Designing a nanobody against a Haloferacales cupredoxin domain

The target was a cupredoxin domain-containing protein from Haloferacales.

Target sequence, possibly one domain of the protein: MVETTTVTMKNSQYSPRNITVDAGSTVTWTNEDSSEHTVTNASDDWKKDVEVGGDESTSHTFTQSGVYDVYCRYHGSADSLSGMSMKIAVGNTSINDPLGGSGGGGGSGGY

Starting nanobody, numbered sequentially along the chain: QVQLQESGGGLVQSGGSLRLSCAASRNISIFTHMGWYRQAPGNQRELVASITNRGRAHYVDSVKGRFTISRDIAENTVYLQMNSLNPEDTAVYYCKGVVNTPDSSEKYWGKGTQVTVSS

This is the structural model for those sequences.
Amino acid sequence: MVETTTVTMKNSQYSPRNITVDAGSTVTWTNEDSSEHTVTNASDDWKKDVEVGGDESTSHTFTQSGVYDVYCRYHGSADSLSGMSMKIAVGNTSINDPLGGSGGGGGSGGY
Amino acid sequence: QVQLQESGGGLVQSGGSLRLSCAASRNISIFTHMGWYRQAPGNQRELVASITNRGRAHYVDSVKGRFTISRDIAENTVYLQMNSLNPEDTAVYYCKGVVNTPDSSEKYWGKGTQVTVSS
């Protein structure tokens, strides 16, 4: 997992795919592709479904501890978190089933 | 509510040009981005070009170099200049505008304008 509040959408992937933040943190997604992506809840413990155009951003503040699932409606699936998807661990929670990092990560940085 | 109205469609010969207009009933700066989409019979509506609130344009590969999206904020209008048209560009063209709230997007669509390119 990567401790960060900044997520990049590029090559139809969220980077990093698995992040941890403190409760009360604001996470920001920035789209570096020309295609539209969404930031959409894939778990029922929050609500978000925002279209993010090229070079634009959206944010969400997570106040309650838990693991939050995110996907892009165009390039991912909520059912199995396949494709363009990510997990966010908020507070003192752990991601028990982290997503594979091959699509988004690669370096030690994980930004 | 925002209303979007397309105009400028029609019949054109292969190799020809058309300019589409999308007039908005309100200041287009309220949109985080706007775009042109097209739908041919039997196909899904697909992105053609988009423009951000800061004026940066994006294009799908099939139209790069032939189409240009632009806007005139003073006229509340977005344009699509279409050059070197071919029969595969035949479709209904729709204007879309997106207004974001913190948790969701409000999407506004025009009613469409037909573009027909004859061989």

All structures and binding effects described here were computed rather than measured.

Let's talk about K96->H, in the binder's CDR3. It was predicted to hurt binding. Histidine is shorter than lysine and usually uncharged, but neither the starting sequence nor the variant had a reliable placement on the target, so no contact explained the loss.

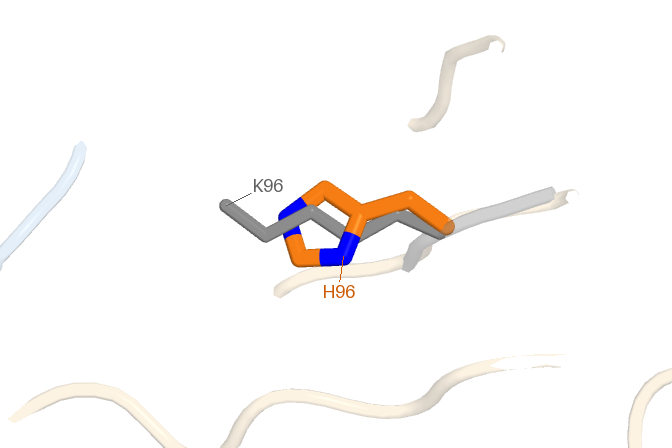
K96->H, with the old binder laid onto the new pose, the old side chain gray and the new one orange; target residues, blue in other close-ups, are too distant to draw. Here and below, any dashes link polar atoms that lie close in one sampled model; the description keeps to bonds found in a majority of the models.

The binder with S105->G, also in CDR3, was expected to bind less avidly than the parent sequence. Its position on the target remained uncertain. Glycine may have made the loop floppier and harder to order.

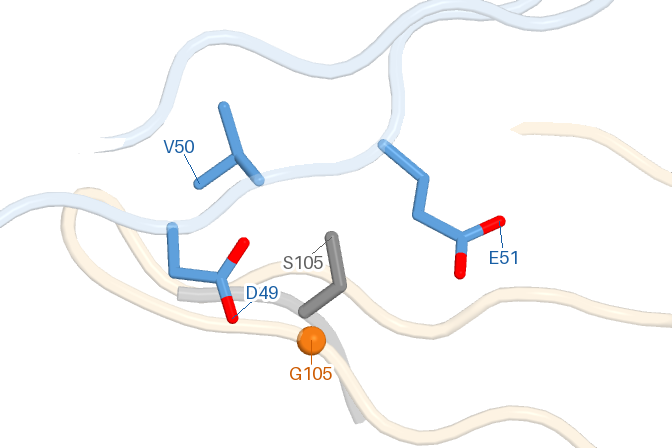
S105->G, with target residues D49, V50 and E51.

Introduced into the same loop, D103->G was a predicted setback. This variant did not dock convincingly either, leaving no contacts to interpret, though added flexibility was again a possible cause.

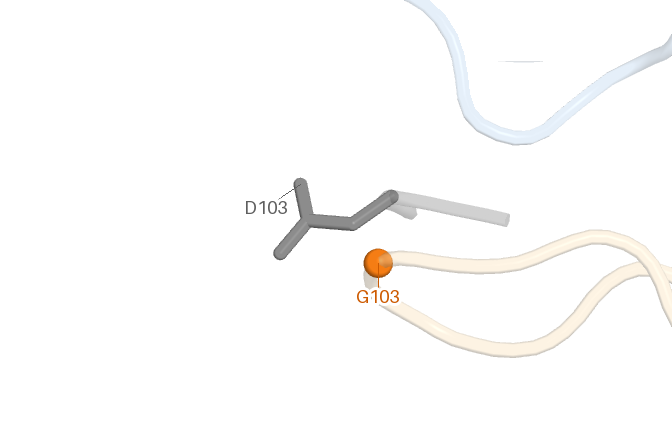
D103->G, with the old binder laid onto the new pose and no target residue near enough to draw.

Let's turn to P102->D in CDR3. It left predicted binding about the same, and the parent sequence was retained. The model now showed the backbone of binder D102 hydrogen bonding to target K48, a contact that made no direct use of the new carboxylate.

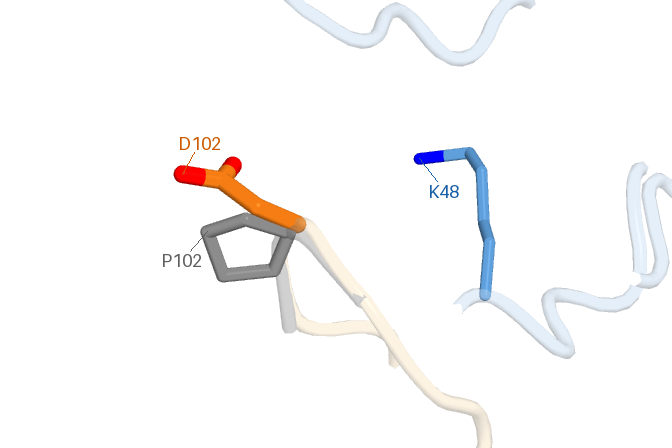
P102->D, with target residue K48.

The binder with T52->Y, in CDR2, was expected to bind more avidly than the parent sequence, and took its place. Where the threonine version had no dependable pose, the tyrosine hydrogen bonded to the backbone of target S34 and lay against target S34, E36, G53 and G54. Glycines leave the main chain exposed, which may have offered the ring a place to rest.

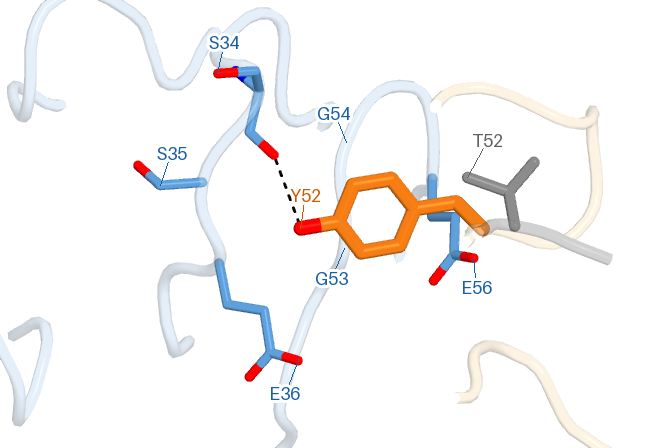
T52->Y, with target residues including S34, E36, G53 and G54.

Introduced next door in CDR2, N53->D was a large setback for predicted binding. The backbone of binder N53 had hydrogen bonded to target E56, but the variant could not be placed reliably. Aspartate has nearly the shape of asparagine, so the likely problem was a new negative charge near that glutamate.

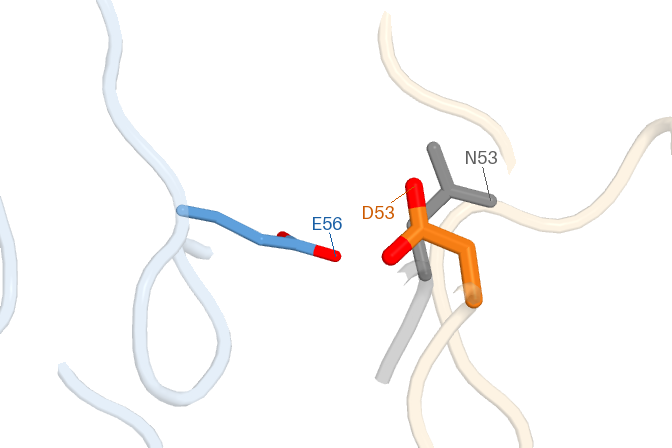
N53->D, with target residue E56.

Now consider N53->Y. It made little difference to predicted binding and was not kept. Binder Y53 made the same backbone hydrogen bond to target E56 as the asparagine had. Taken with the aspartate result, this suggested that the position tolerated bulk much better than negative charge.

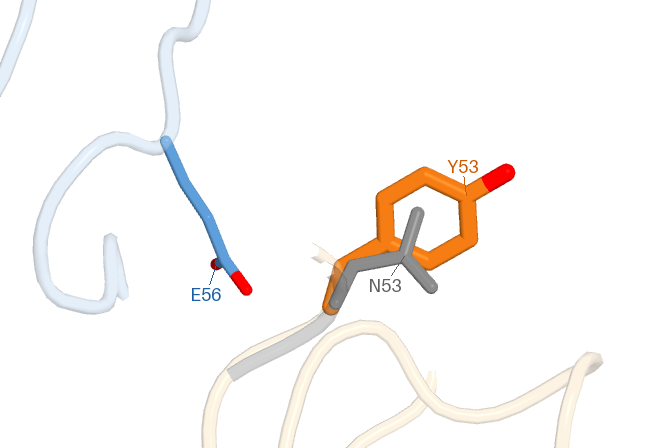
N53->Y, with target residue E56.

The binder with N100->W, in CDR3, was expected to bind far less avidly than the parent sequence. Binder N100 had rested against target V50 and hydrogen bonded to the backbone of target E51. With tryptophan, no convincing complex emerged. The large ring probably could not fit where the small amide had approached the target's strand.

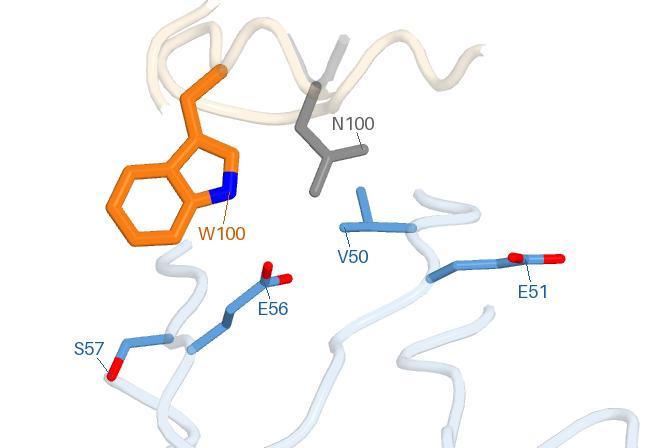
N100->W, with target residues V50, E51, E56 and S57.

Introduced together, H33->R in CDR1 and K107->Y in CDR3 improved predicted binding, and both entered the parent sequence. Binder H33 had hydrogen bonded to target E36 and E56. Arginine instead formed salt bridges with target E51 and E56 and lay against target G53, a natural match of a long cation to an acidic patch.

Binder K107 had formed a salt bridge with target E51, but sat close to the like charge of target R73. Tyrosine stayed against E51 and hydrogen bonded to R73, plausibly relieving a repulsion. Elsewhere, binder Y37 gained a hydrogen bond to target E36. Binder Y52 gave up its contacts with target S34 and its packing against G54 for a hydrogen bond to the G54 backbone and packing against E56. The gain could not be assigned to either mutation alone.

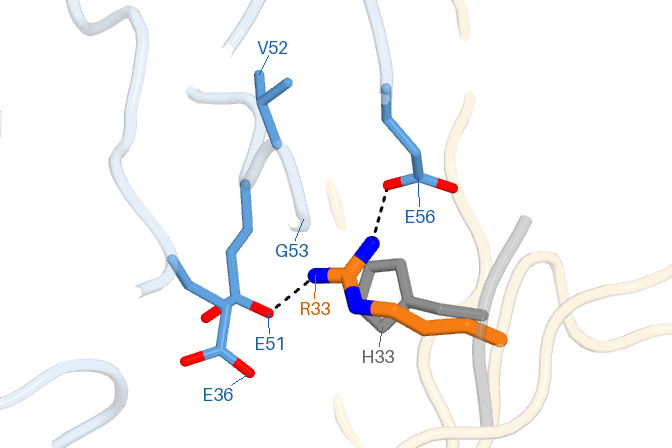
H33->R, with target residues E36, E51, V52, G53 and E56.

Let's talk about S105->K in CDR3. It was predicted to hurt binding badly. Binder S105 had paired backbone to backbone with target D49 and hydrogen bonded to the backbone of target E51, whereas the variant had no trustworthy pose. A lysine might look attractive beside those acids, but such a close approach to the main chain probably suited a small polar residue.

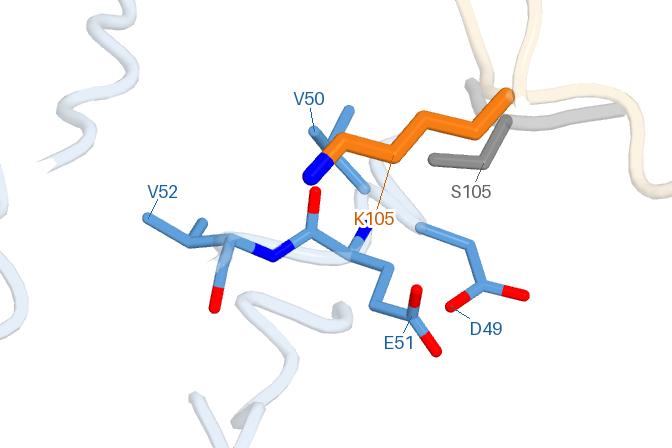
S105->K, with the variant laid onto the earlier design's pose beside target residues D49, V50, E51 and V52.

The binder with R33->K in CDR1 and S105->R in CDR3 was expected to bind much less avidly than the parent sequence. The mutations replaced both the arginine bridging target E51 and E56 and the serine bonded to the target's strand, and the binder no longer docked reliably. Crowding at position 105 would fit the preceding result, but either change could have done the damage.

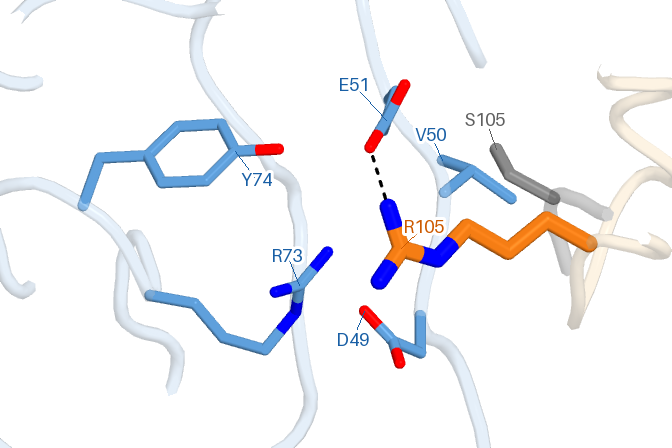
S105->R, with target residues D49, V50, E51, R73 and Y74.

Introduced into CDR3, K96->N was a major predicted setback. Binder K96 had formed a salt bridge with target E51, and the variant's placement became uncertain. Asparagine, like the histidine tried earlier, lacks lysine's reach and dependable positive charge, which may explain why both fared worse.

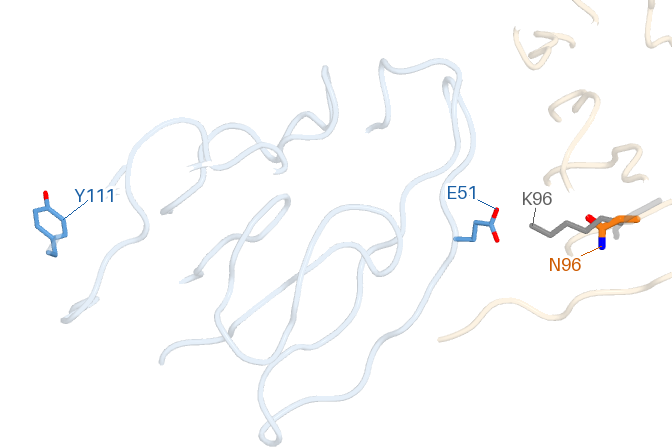
K96->N, with target residues E51 and Y111.

Let's look at T32->V in CDR1. It weakened predicted binding. Threonine and valine are similar in shape, and each only grazed target E56, so direct contacts did not explain the result. Binder N100 lost its hydrogen bond to the backbone of target E51, hinting that the threonine hydroxyl helped position the neighboring loop.

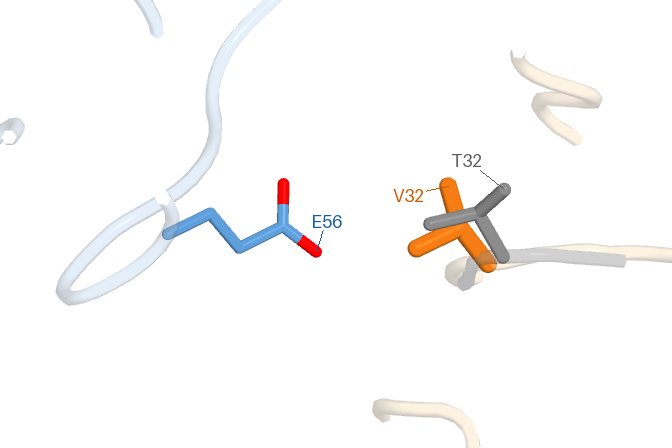
T32->V, with target residue E56.

The binder with Y52->N, in CDR2, was expected to bind far more avidly than the parent sequence, and replaced it. The tyrosine had hydrogen bonded to the backbone of target G54 and leaned on target E56, while asparagine only brushed those residues. Binder R56 also lost a hydrogen bond to the G54 backbone. In exchange, binder R33 settled against target E56, and binder Y37 against target Y111.

The contacts at position 52 did not account for so large a gain. A compact residue may have let its neighbors fit better, although the original threonine was also small and had fared worse than tyrosine. Asparagine's unbranched shape, or the arrival of R33 in the meantime, may have mattered.

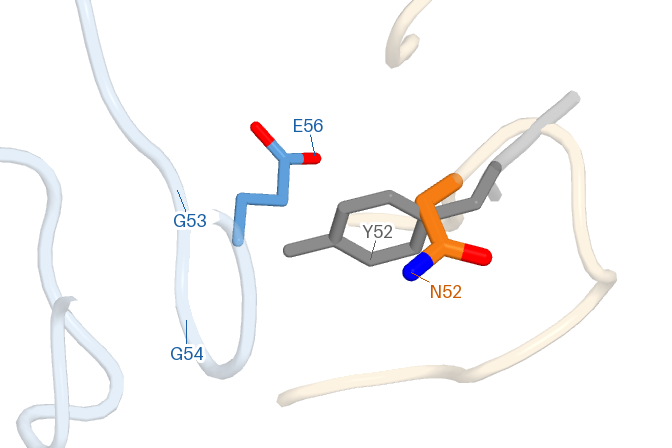
Y52->N, with target residues G53, G54 and E56.

Introduced alone into CDR1, R33->K was a severe setback for predicted binding. In the parent sequence, R33 now formed salt bridges with target E36, E51 and E56. Lysine preserved the charge, yet gave no credible pose. Arginine's broad guanidinium group can engage several carboxylates at once, a job that lysine's compact amine apparently could not do here.

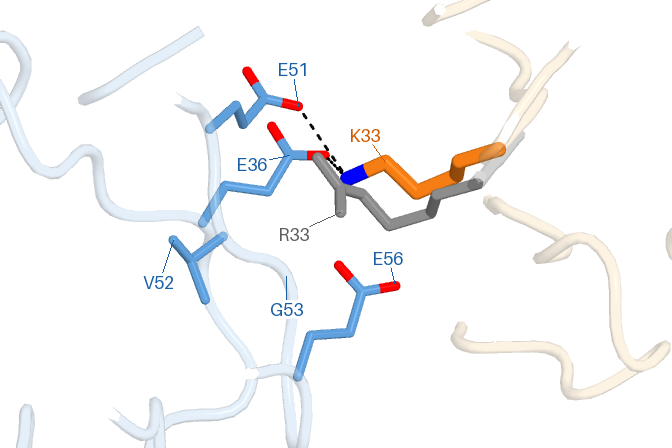
R33->K, with target residues E36, E51, V52, G53 and E56.

Let's talk about R56->K in CDR2 together with Y107->V in CDR3. The pair was predicted to hurt binding greatly. Binder K56 kept arginine's salt bridge with target D55 and also pressed against it. Binder V107, however, scarcely reached target E51 and lost tyrosine's hydrogen bond to target R73.

The binder's framework suffered too: Y37 and L47 lost their packing against target E36, and Y37 against target Y111. New contacts, including a salt bridge from binder K96 to target E36, did not compensate. Valine looked the likelier culprit, but neither mutation was tested alone.

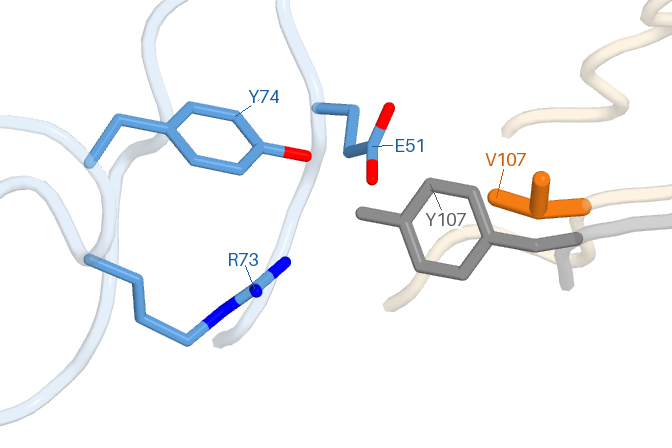
Y107->V, with target residues E51, R73 and Y74.

The binder with N100->G, in CDR3, was expected to bind far less avidly than the parent sequence. Asparagine's hydrogen bond to the backbone of target E51 disappeared, glycine made no lasting contact, and the binder shifted. CDR2 picked up interactions, including a salt bridge from binder R54 to target D55, while framework packing by Y37 and L47 was lost at target E36, and by Y37 at target Y111. With both tryptophan and glycine faring poorly, the modest amide seemed to help hold the binder in register.

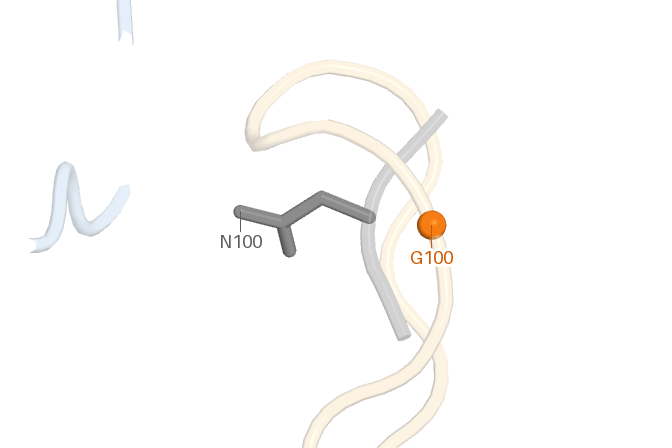
N100->G, with the old binder laid onto the new pose and no target residue near enough to draw.

Introduced into CDR3, D103->F was a neutral change for predicted binding and was not carried forward. Both residues paired backbone to backbone with target D49, so side chain size and charge appeared to matter little. Glycine's earlier loss here may therefore have reflected a loosened backbone.

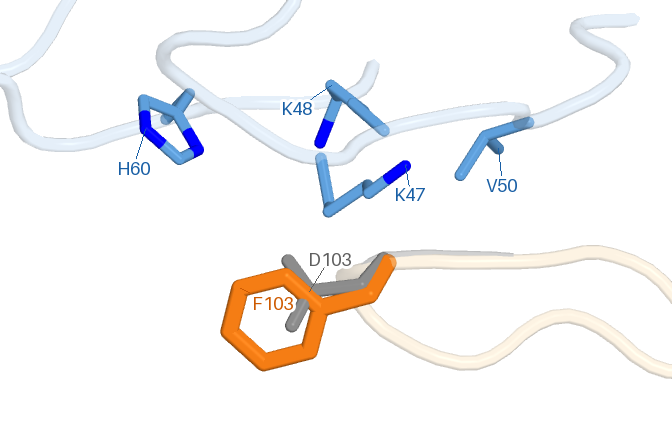
D103->F, with target residues K47, K48, V50 and H60.

The best design overall carried H33->R, T52->N (by way of tyrosine) and K107->Y. It had a confidently modelled interface and was predicted to bind far better than the starting nanobody.

Final sequence: QVQLQESGGGLVQSGGSLRLSCAASRNISIFTRMGWYRQAPGNQRELVASINNRGRAHYVDSVKGRFTISRDIAENTVYLQMNSLNPEDTAVYYCKGVVNTPDSSEYYWGKGTQVTVSS

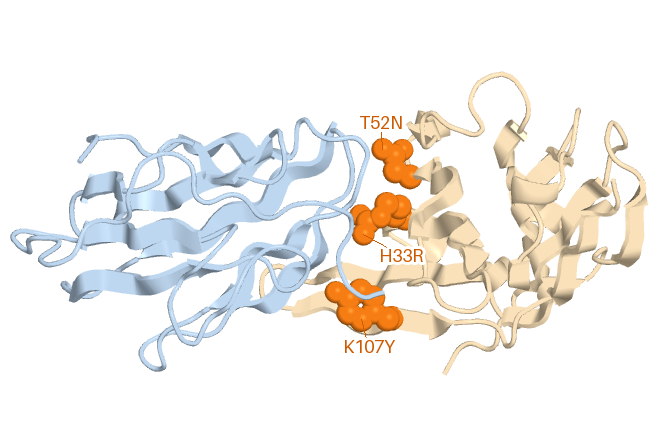
The whole final complex, with the target pale blue, the binder pale orange and the side chains that differ from the start as orange spheres.

Against this target, the predictions favored well-placed positive charge facing an acidic surface. Binder position 33 called for arginine to span target E36, E51 and E56, supported by binder K96 at target E51 and binder R56 at target D55. Where target E51 neighbored the basic R73, the preferred designs had tyrosine at binder position 107, though it was never changed alone.

They also favored a CDR3 lying closely along the target strand from K48 to E51, with backbone hydrogen bonds from binder positions 102 and 103 and small polar residues at N100 and S105. In CDR2, a lightly touching asparagine did best at position 52, while binder R54 and H58 engaged target D55. The binder's framework residues Y37, R45, L47 and W109 covered target S35, E36 and Y111, though alternatives to them were not tried.

The predictions argued against negative charge at binder position 53, bulky residues at 100 or 105, glycine at 100, 103 or 105, and shorter, neutral replacements for K96. Even the seemingly conservative T32->V and R33->K were changes to avoid.